# Designing an antibody against a zinc finger protein, one replacement at a time

The target is an acetyl-CoA carboxylase zinc finger domain-containing protein from Bacillota.

Target sequence: MKEKQLSLFKLLKFNKNPDKEIPENIHLEKNQLWCPYCSNIVVFVRDKRLGVKKCPICSITINDYWVKKVNHLV

Starting antibody Fv: VH: QVQLVQSGAEVKKPGASVKVSCKASGYTFLYSYIEWVRQAPRQGLEWMGEIFPLYDVVRLNQKFKDRVTMTRDTSTSTVYMELSSLRSEDTAVYYCARDEGELSMGYWGQGTLVTVSS VL: DIVMTQTPLSLSVTPGQPASISCRSSQSLLNRNGVTPLYWYLHKPGQPPQLLIYEVSNRFSGVPDRFSGSGSGTDFTLKISRVEAEDVGVYYCMQVRQIPDTFGGGTKVEIK

Structure prediction before any mutation:
């Protein structure tokens, strides 16, 4: 179920306009963030090529303005 | 303890396909890239590609793009590499390896010998 | 593709003496985040490759401190301060700055 849903999500084109807020009904676990470009809960992982955490789906990094803003990161 | 256990050696004819498995244990399978690397006899190491199991994100060496398929089964913590249209130069030991953060391929499977002969 | 050129192709070293292996990339490995994803591996006979050095100069867990990595841009070096019998094998550098990830051609280290 999760696996199938995530694979379908990968096939979809991502919206270039980022989400500016997390939807109210979303609950994030400790290791999760909202990806404002995928509009989904994502585990950001360190990318060995970039040396920073990124969304493995869309490749946006944790240093992105909207990633930081929507997840309240400094 | 991190462990990657690969399927056994295979002998194939030219034109056939081979599917090598790599079963992971001792860490959270979904959150680490698995890399595939091969070494032909008397040759260096060659990167084939990688998969991120949680999202089924695959990145391949373009050299193999039409011949390699990487998949995974999250219920068994296993990744698969399938190489099709085999040629004699595909005879090699095939390795899977796990990344962890900035560590590229810190943990390796034991290797799988694939022999392609007529 | 980024080409990784290793020299020498082989080394024959008296036990206890230093060894130095050069790795040169066809383009800079420094990325826009200030990271240089250059790695060193040792492939001993009968074993899978093993990671020695990550991101130019950091030793992987359990790697003795006689191994050190250095360099920047396109020029990188692995040094073994005192070669021991267990250090025999083929050493590879690898870049992951750009897909496809590529290895150097290898440097065989032997004890004489």
């Amino acid at each position: 179920m999760k696996e199938k849903q995530l694979s379908l999500f990968k096939l979809l084109k991502f919206n270039k306009n980022p989400d500016k807020e997390i939807p109210e009904n979303i609950h994030l676990e400790k290791n999760q963030l909202w990806c404002p470009y995928c509009s989904n809960i994502v585990v950001f992982v360190r990318d060995k090529r970039l040396g920073v955490k990124k969304c493995p789906i869309c490749s946006i990094t944790i240093n992105d303005y909207w990633v930081k803003k929507v997840n309240h990161l400094v | 303890q991190v462990q990657l256990v690969q399927s056994g050696a295979e002998v194939k004819k030219p034109g056939a396909s081979v599917k090598v498995s790599c079963k992971a244990s001792g860490y959270t399978f979904l959150y680490s890239y698995i890399e595939w690397v091969r070494q032909a006899p008397r040759q260096g190491l060659e990167w084939m590609g990688e998969i991120f199991p949680l999202y089924d994100v695959v990145r391949l060496n373009q050299k193999f793009k039409d011949r390699v398929t990487m998949t995974r089964d999250t219920s068994t913590s296993t990744v698969y590499m399938e190489l099709s249209s085999l040629r004699s130069e595909d005879t090699a030991v095939y390795y899977c390896a796990r990344d962890e953060g900035e560590l590229s391929m810190g943990y390796w499977g034991q290797g799988t010998l694939v022999t392609v002969s007529s | 593709d980024i080409v990784m050129t290793q020299t020498p192709l082989s080394l024959s070293v008296t036990p206890g003496q230093p060894a130095s292996i050069s790795c040169r990339s066809s383009q800079s490995l420094l990325n826009r985040n200030g990271v240089t994803p250059l790695y060193w591996y040792l492939h001993k006979p009968g074993q899978p490759p093993q990671l020695l050095i990550y991101e130019v100069s950091n030793r992987f867990s359990g790697v003795p401190d006689r191994f050190s990595g250095s360099g920047s841009g396109t020029d990188f070096t692995l040094k073994i301060s005192r070669v021991e019998a267990e250090d025999v094998g083929v050493y590879y550098c690898m870049q992951v700055r750009q897909i496809p990830d590529t290895f150097g051609g290898g440097t065989k280290v032997e004890i004489k």

Every structure and every effect on binding described here comes from computation, with no experiment behind it.

## Design 1: H:F52P

With F52P in its heavy chain, the antibody is predicted to bind more loosely than the starting design. That design therefore remains the template, the best version so far and the one that receives the next replacement. (H: and L: mark the antibody's heavy and light chains, each numbered sequentially; target residues have no prefix.)

H:Phe52, in CDR-H2, rests against the target's Val45 and Pro56. The proline variant cannot be placed reliably on the target. Proline removes the aromatic ring and restricts the backbone, and either change could be responsible.

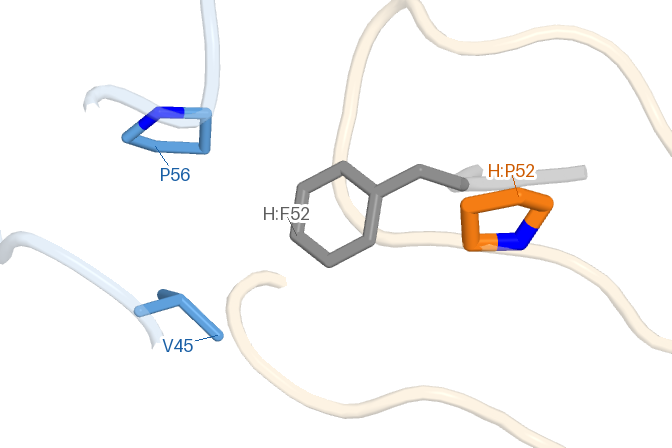
H:F52P beside target Val45 and Pro56, with the old side chain in gray, the new one in orange and target residues in blue. The close-ups each come from a single predicted structure, whose polar contacts are dashed; a bond that most other predictions lack is treated as absent in the text.

## Design 2: H:S104I

If the template takes H:S104I, it is expected to bind less strongly. H:Ser104, in CDR-H3, hydrogen-bonds to target Lys48, whereas isoleucine can only lean against it. The salt bridges from H:Asp99 to Lys48 and from H:Glu102 to Arg46 also disappear, as does the contact between L:Val96 and Arg49. A bulky nonpolar group seems to unsettle this charged neighborhood.

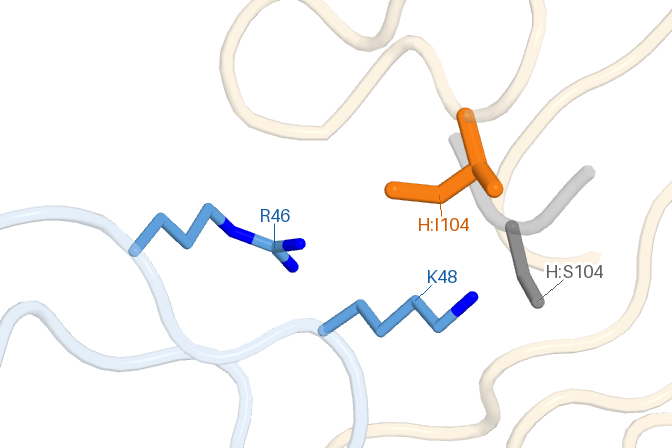
H:S104I with target Arg46 and Lys48.

## Design 3: L:F60A

L:F60A essentially leaves predicted binding as it was. Neither phenylalanine nor alanine makes lasting contact with the target from this CDR-L2 position, which probably explains the tolerance. The template keeps its phenylalanine.

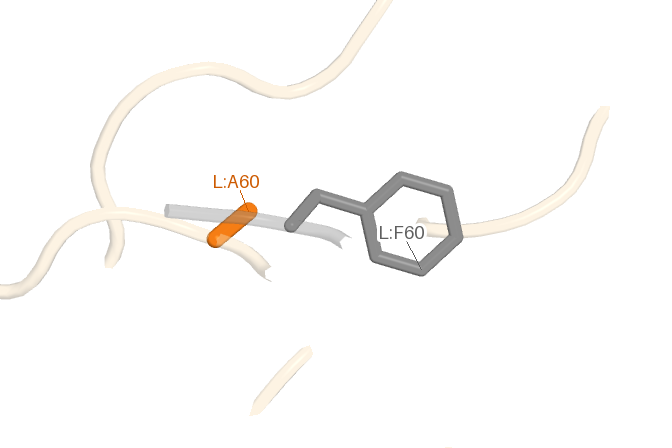
L:F60A, with no target residue near enough to appear.

## Design 4: H:Y55L

Variant H:Y55L is modelled as a weaker binder than the template. H:Tyr55, in CDR-H2, lies against target Leu6, Val42, Pro56 and Ile57 and hydrogen-bonds to the backbone of Val43. Leucine retains only Pro56 and Ile57.

Nearby, H:Leu54 trades Val43 for Pro56, which H:Tyr31 now also touches, while L:Val96 loses Arg49. The new packing apparently cannot make up for tyrosine's reach and hydrogen bond.

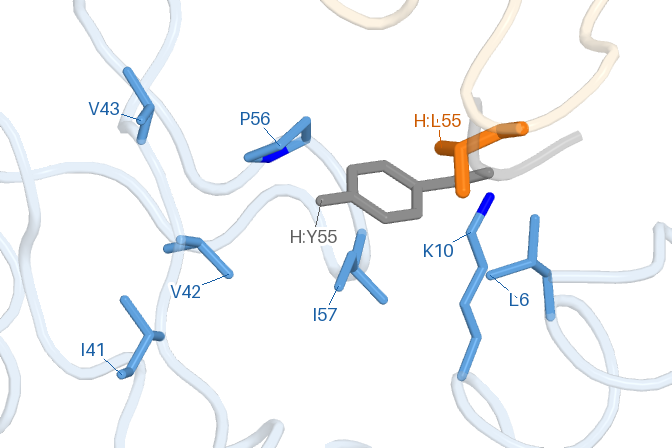
H:Y55L among target residues including Leu6, Val42, Val43, Pro56 and Ile57.

## Design 5: H:Y31T

Computed binding after H:Y31T is better than the template's, so this variant becomes the new template. H:Tyr31, in CDR-H1, sits against target Val43, while the smaller threonine only grazes Val43 and Val45. The contacts do not explain the gain, though it suggests that a large ring is unnecessary here.

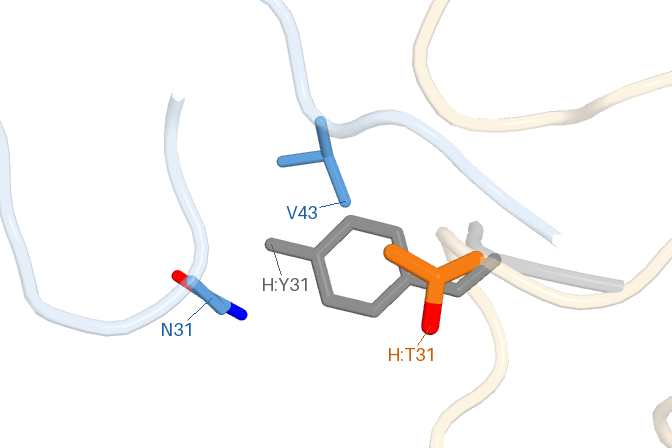
H:Y31T with target Asn31 and Val43.

## Design 6: H:S104G

The H:S104G variant is a far worse predicted binder than the template. H:Ser104 both touches and hydrogen-bonds to target Lys48, and glycine does neither. Together with the isoleucine result, this suggests that the hydroxyl matters and that being small is not enough.

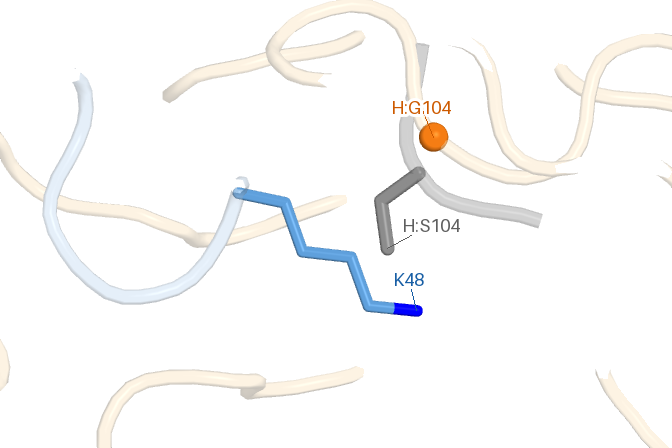
H:S104G with target Lys48.

## Design 7: L:V96A

Once L:V96A is in place, the antibody is predicted to bind more tightly, and the replacement joins the template. L:Val96, in CDR-L3, contacts target Lys48 and Arg49, while alanine reaches only Lys48. The salt bridges from H:Glu50 to Lys48 and from H:Glu102 to Arg46 are lost too.

These losses offer no direct explanation for the improvement. One possibility is that a smaller side chain eases crowding around the target's lysine and arginine.

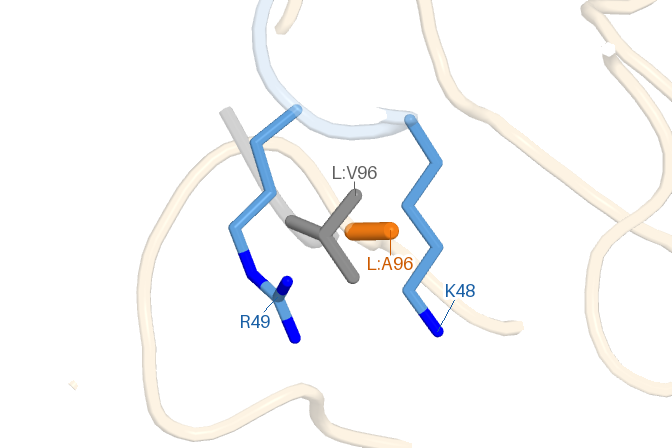
L:V96A with target Lys48 and Arg49.

## Design 8: H:S104R

If the template takes H:S104R, it is expected to bind much less strongly. No trustworthy bound arrangement emerges, so the arginine's contacts are unknown. Serine's hydrogen bond to target Lys48 gives way to a long, positive side chain, which plausibly both crowds and repels the lysine. Serine stays.

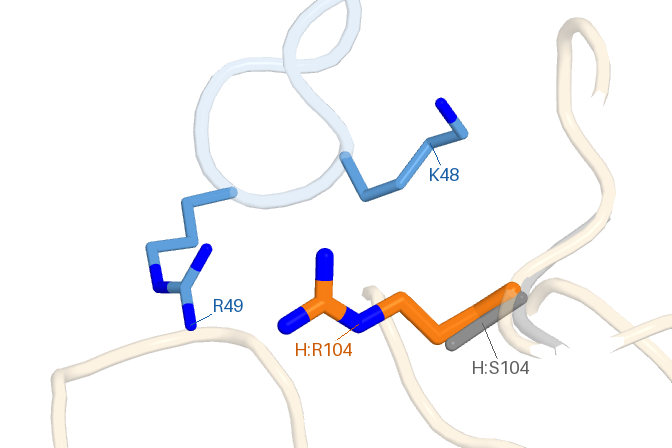
H:S104R with target Lys48 and Arg49.

## Design 9: L:L38F

L:L38F does little to computed binding. Neither leucine nor phenylalanine steadily engages the target from this CDR-L1 position. The adjacent L:Pro37 gains contact with target Arg49, to no evident benefit, and the replacement is not carried forward.

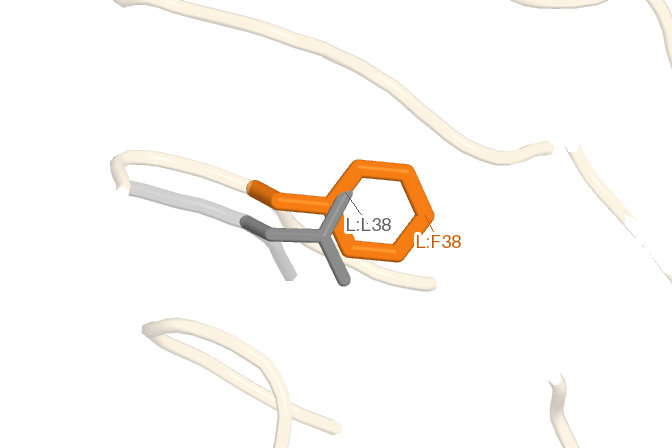
L:L38F, with no target residue close enough to show.

## Design 10: H:Y55I

Variant H:Y55I is modelled as a severely compromised binder. In the template, H:Tyr55 packs against target Val42, Pro56 and Ile57 and bonds to the Val43 backbone. The isoleucine complex is too uncertain to interpret, but like leucine, this side chain lacks the ring and hydroxyl that probably suit the site.

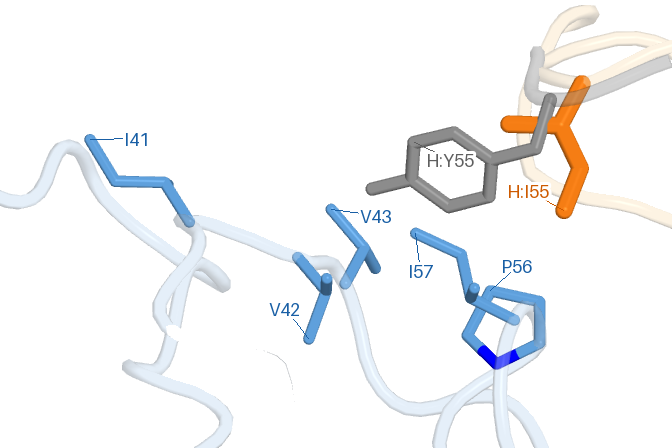
H:Y55I with target Ile41, Val42, Val43, Pro56 and Ile57.

## Design 11: H:D56G

Predicted binding after H:D56G is on par with the template's. In the current template, H:Asp56 of CDR-H2 has no persistent target contact, and glycine makes none either. H:Glu102 comes to rest against target Arg46 without changing the outcome, so the aspartate stays.

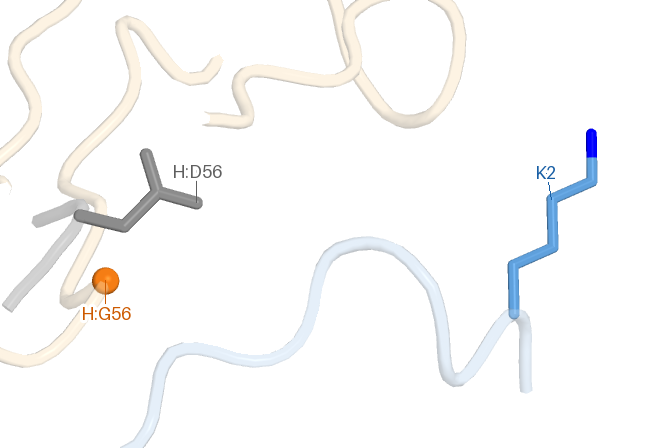
H:D56G with target Lys2.

## Design 12: L:N31Y

The L:N31Y variant is computed to be a much poorer binder than the template. L:Asn31, in CDR-L1, hydrogen-bonds to the backbone of target Arg49 and Leu50. Tyrosine exchanges those bonds for packing against Leu50, and H:Glu102 gains contact with Arg46. This target loop seems to need a compact polar partner for its backbone more than extra hydrophobic cover.

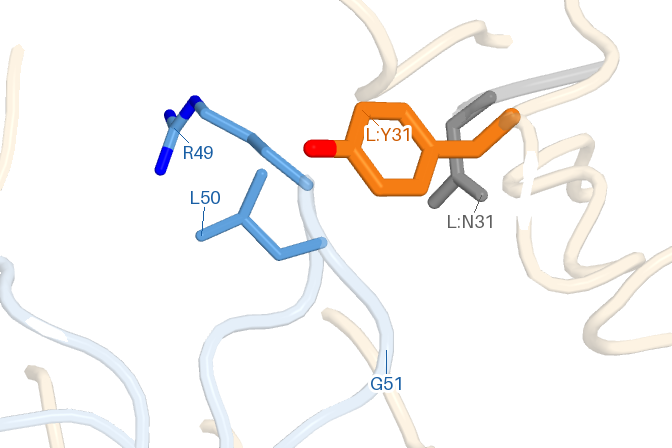
L:N31Y with target Arg49, Leu50 and Gly51.

## Design 13: H:Y55V

Once H:Y55V is in place, the antibody is predicted to bind far more loosely. Valine still touches target Pro56 and Ile57 but loses Val42 and the hydrogen bond to Val43. New contacts from H:Thr31 to Val43 and from H:Glu102 to Arg46 do not compensate. Leucine, isoleucine and valine all fall short, so hydrophobicity alone appears insufficient here.

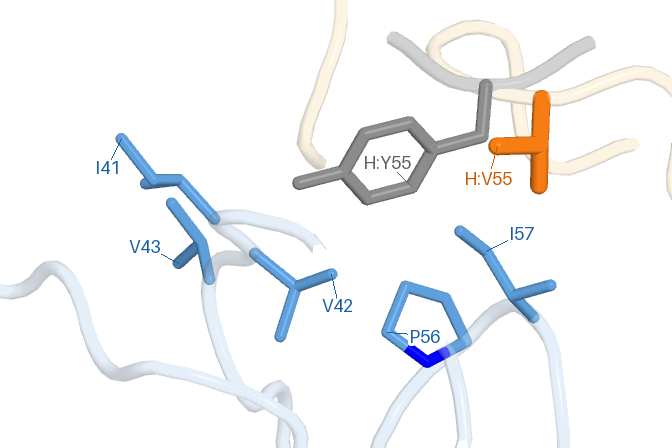
H:Y55V with target Ile41, Val42, Val43, Pro56 and Ile57.

## Design 14: H:E35W

If the template takes H:E35W, its expected binding falls sharply. H:Glu35, in CDR-H1, forms a salt bridge with target Lys48, whereas tryptophan finds no stable target contact. Lys48 also loses its salt bridge to H:Asp99 and its hydrogen bond to H:Ser104.

In exchange, H:Glu50 pairs with Lys48, L:Tyr39 bonds to that lysine's backbone, and L:Pro37 meets Arg49. The large neutral ring seems to force a less favorable arrangement around the lysine.

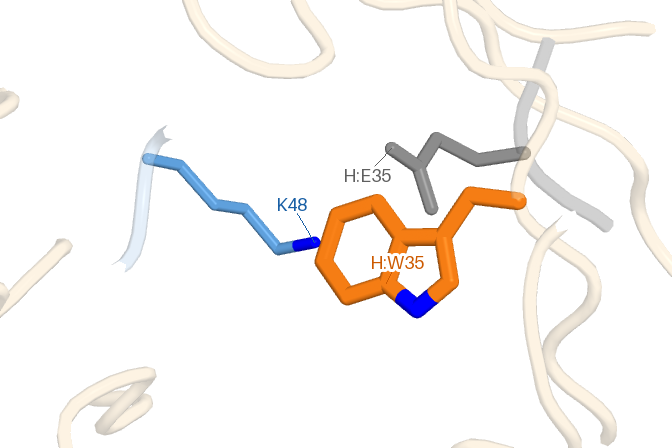
H:E35W with target Lys48.

## Design 15: H:G101D

H:G101D leaves modelled binding about where it was. Glycine and aspartate alike only brush target Arg46 from this CDR-H3 position. An acid near an arginine does not guarantee a salt bridge, and none appears here. The template keeps its glycine.

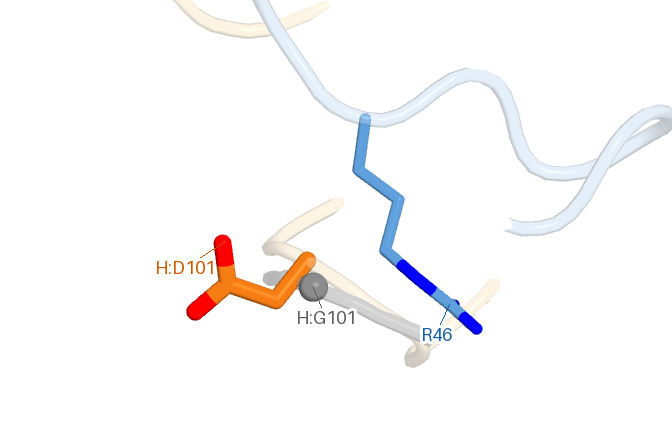
H:G101D with target Arg46.

## Design 16: L:D101Q

Variant L:D101Q is predicted to be a much weaker binder. L:Asp101, in CDR-L3, forms salt bridges with target Lys48 and Arg49. With glutamine, the antibody's position on the target becomes uncertain. Glutamine can hydrogen-bond but is neutral, making the lost negative charge the likely cause.

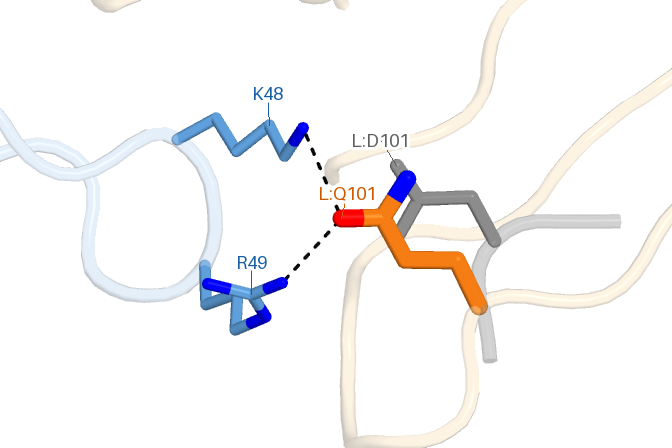
L:D101Q with target Lys48 and Arg49.

## Design 17: H:E100D

Computed binding after H:E100D is better than the template's, and the replacement is kept. Neither acid holds a steady contact with the target from this CDR-H3 position. Next door, however, the backbone of H:Gly101 gains a hydrogen bond to target Arg46. The shorter side chain may help indirectly by changing how the loop sits.

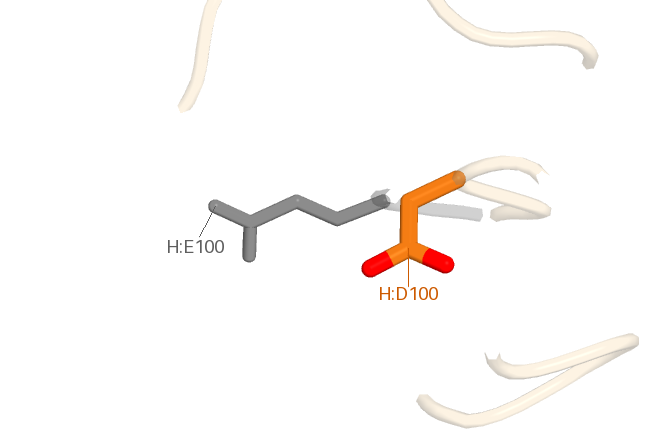
H:E100D, with no target residue near enough to be drawn.

## The resulting antibody

The best overall is design 17, which carries H:Y31T, L:V96A and H:E100D. It ranks far above the start in predicted binding, and its interface is modelled with confidence.

Final sequence: VH: QVQLVQSGAEVKKPGASVKVSCKASGYTFLTSYIEWVRQAPRQGLEWMGEIFPLYDVVRLNQKFKDRVTMTRDTSTSTVYMELSSLRSEDTAVYYCARDDGELSMGYWGQGTLVTVSS VL: DIVMTQTPLSLSVTPGQPASISCRSSQSLLNRNGVTPLYWYLHKPGQPPQLLIYEVSNRFSGVPDRFSGSGSGTDFTLKISRVEAEDVGVYYCMQARQIPDTFGGGTKVEIK

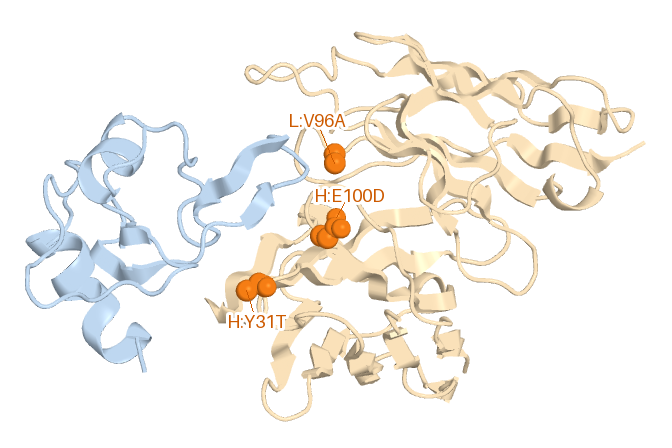
The whole final complex, with the target in pale blue, the antibody in pale orange and the side chains that differ from the start as orange spheres.

## What this target wants from a binder

The predictions favor acidic partners for the target's basic residues. H:Glu35, H:Asp99 and L:Asp101 pair with Lys48, H:Glu50 and L:Asp101 with Arg49, and L:Glu55 with Arg46. Close to Lys48, they prefer the small hydroxyl side chain of H:Ser104 and the compact L:Ala96.

They also favor hydrogen bonds to the target's backbone, from L:Asn31 to Arg49 and Leu50, from L:Asn33 to Leu50, and from the H:Gly101 backbone to Lys48.

The hydrophobic patch of Val42, Val43, Val45, Pro56 and Ile57 is covered by CDR-H2. It appears to want the rings of H:Phe52 and H:Tyr55, including tyrosine's hydrogen bond, with support from H:Leu54 and H:Val57. Elsewhere, the smaller H:Thr31 and shorter H:Asp100 are preferred, for less certain reasons.

On this computed evidence, avoid removing the acids that pair with Lys48 or crowding it with bulk or positive charge. Also avoid proline at H:52, and keep the hydrogen bonds at H:55, H:104 and L:31, where packing alone is a poor substitute.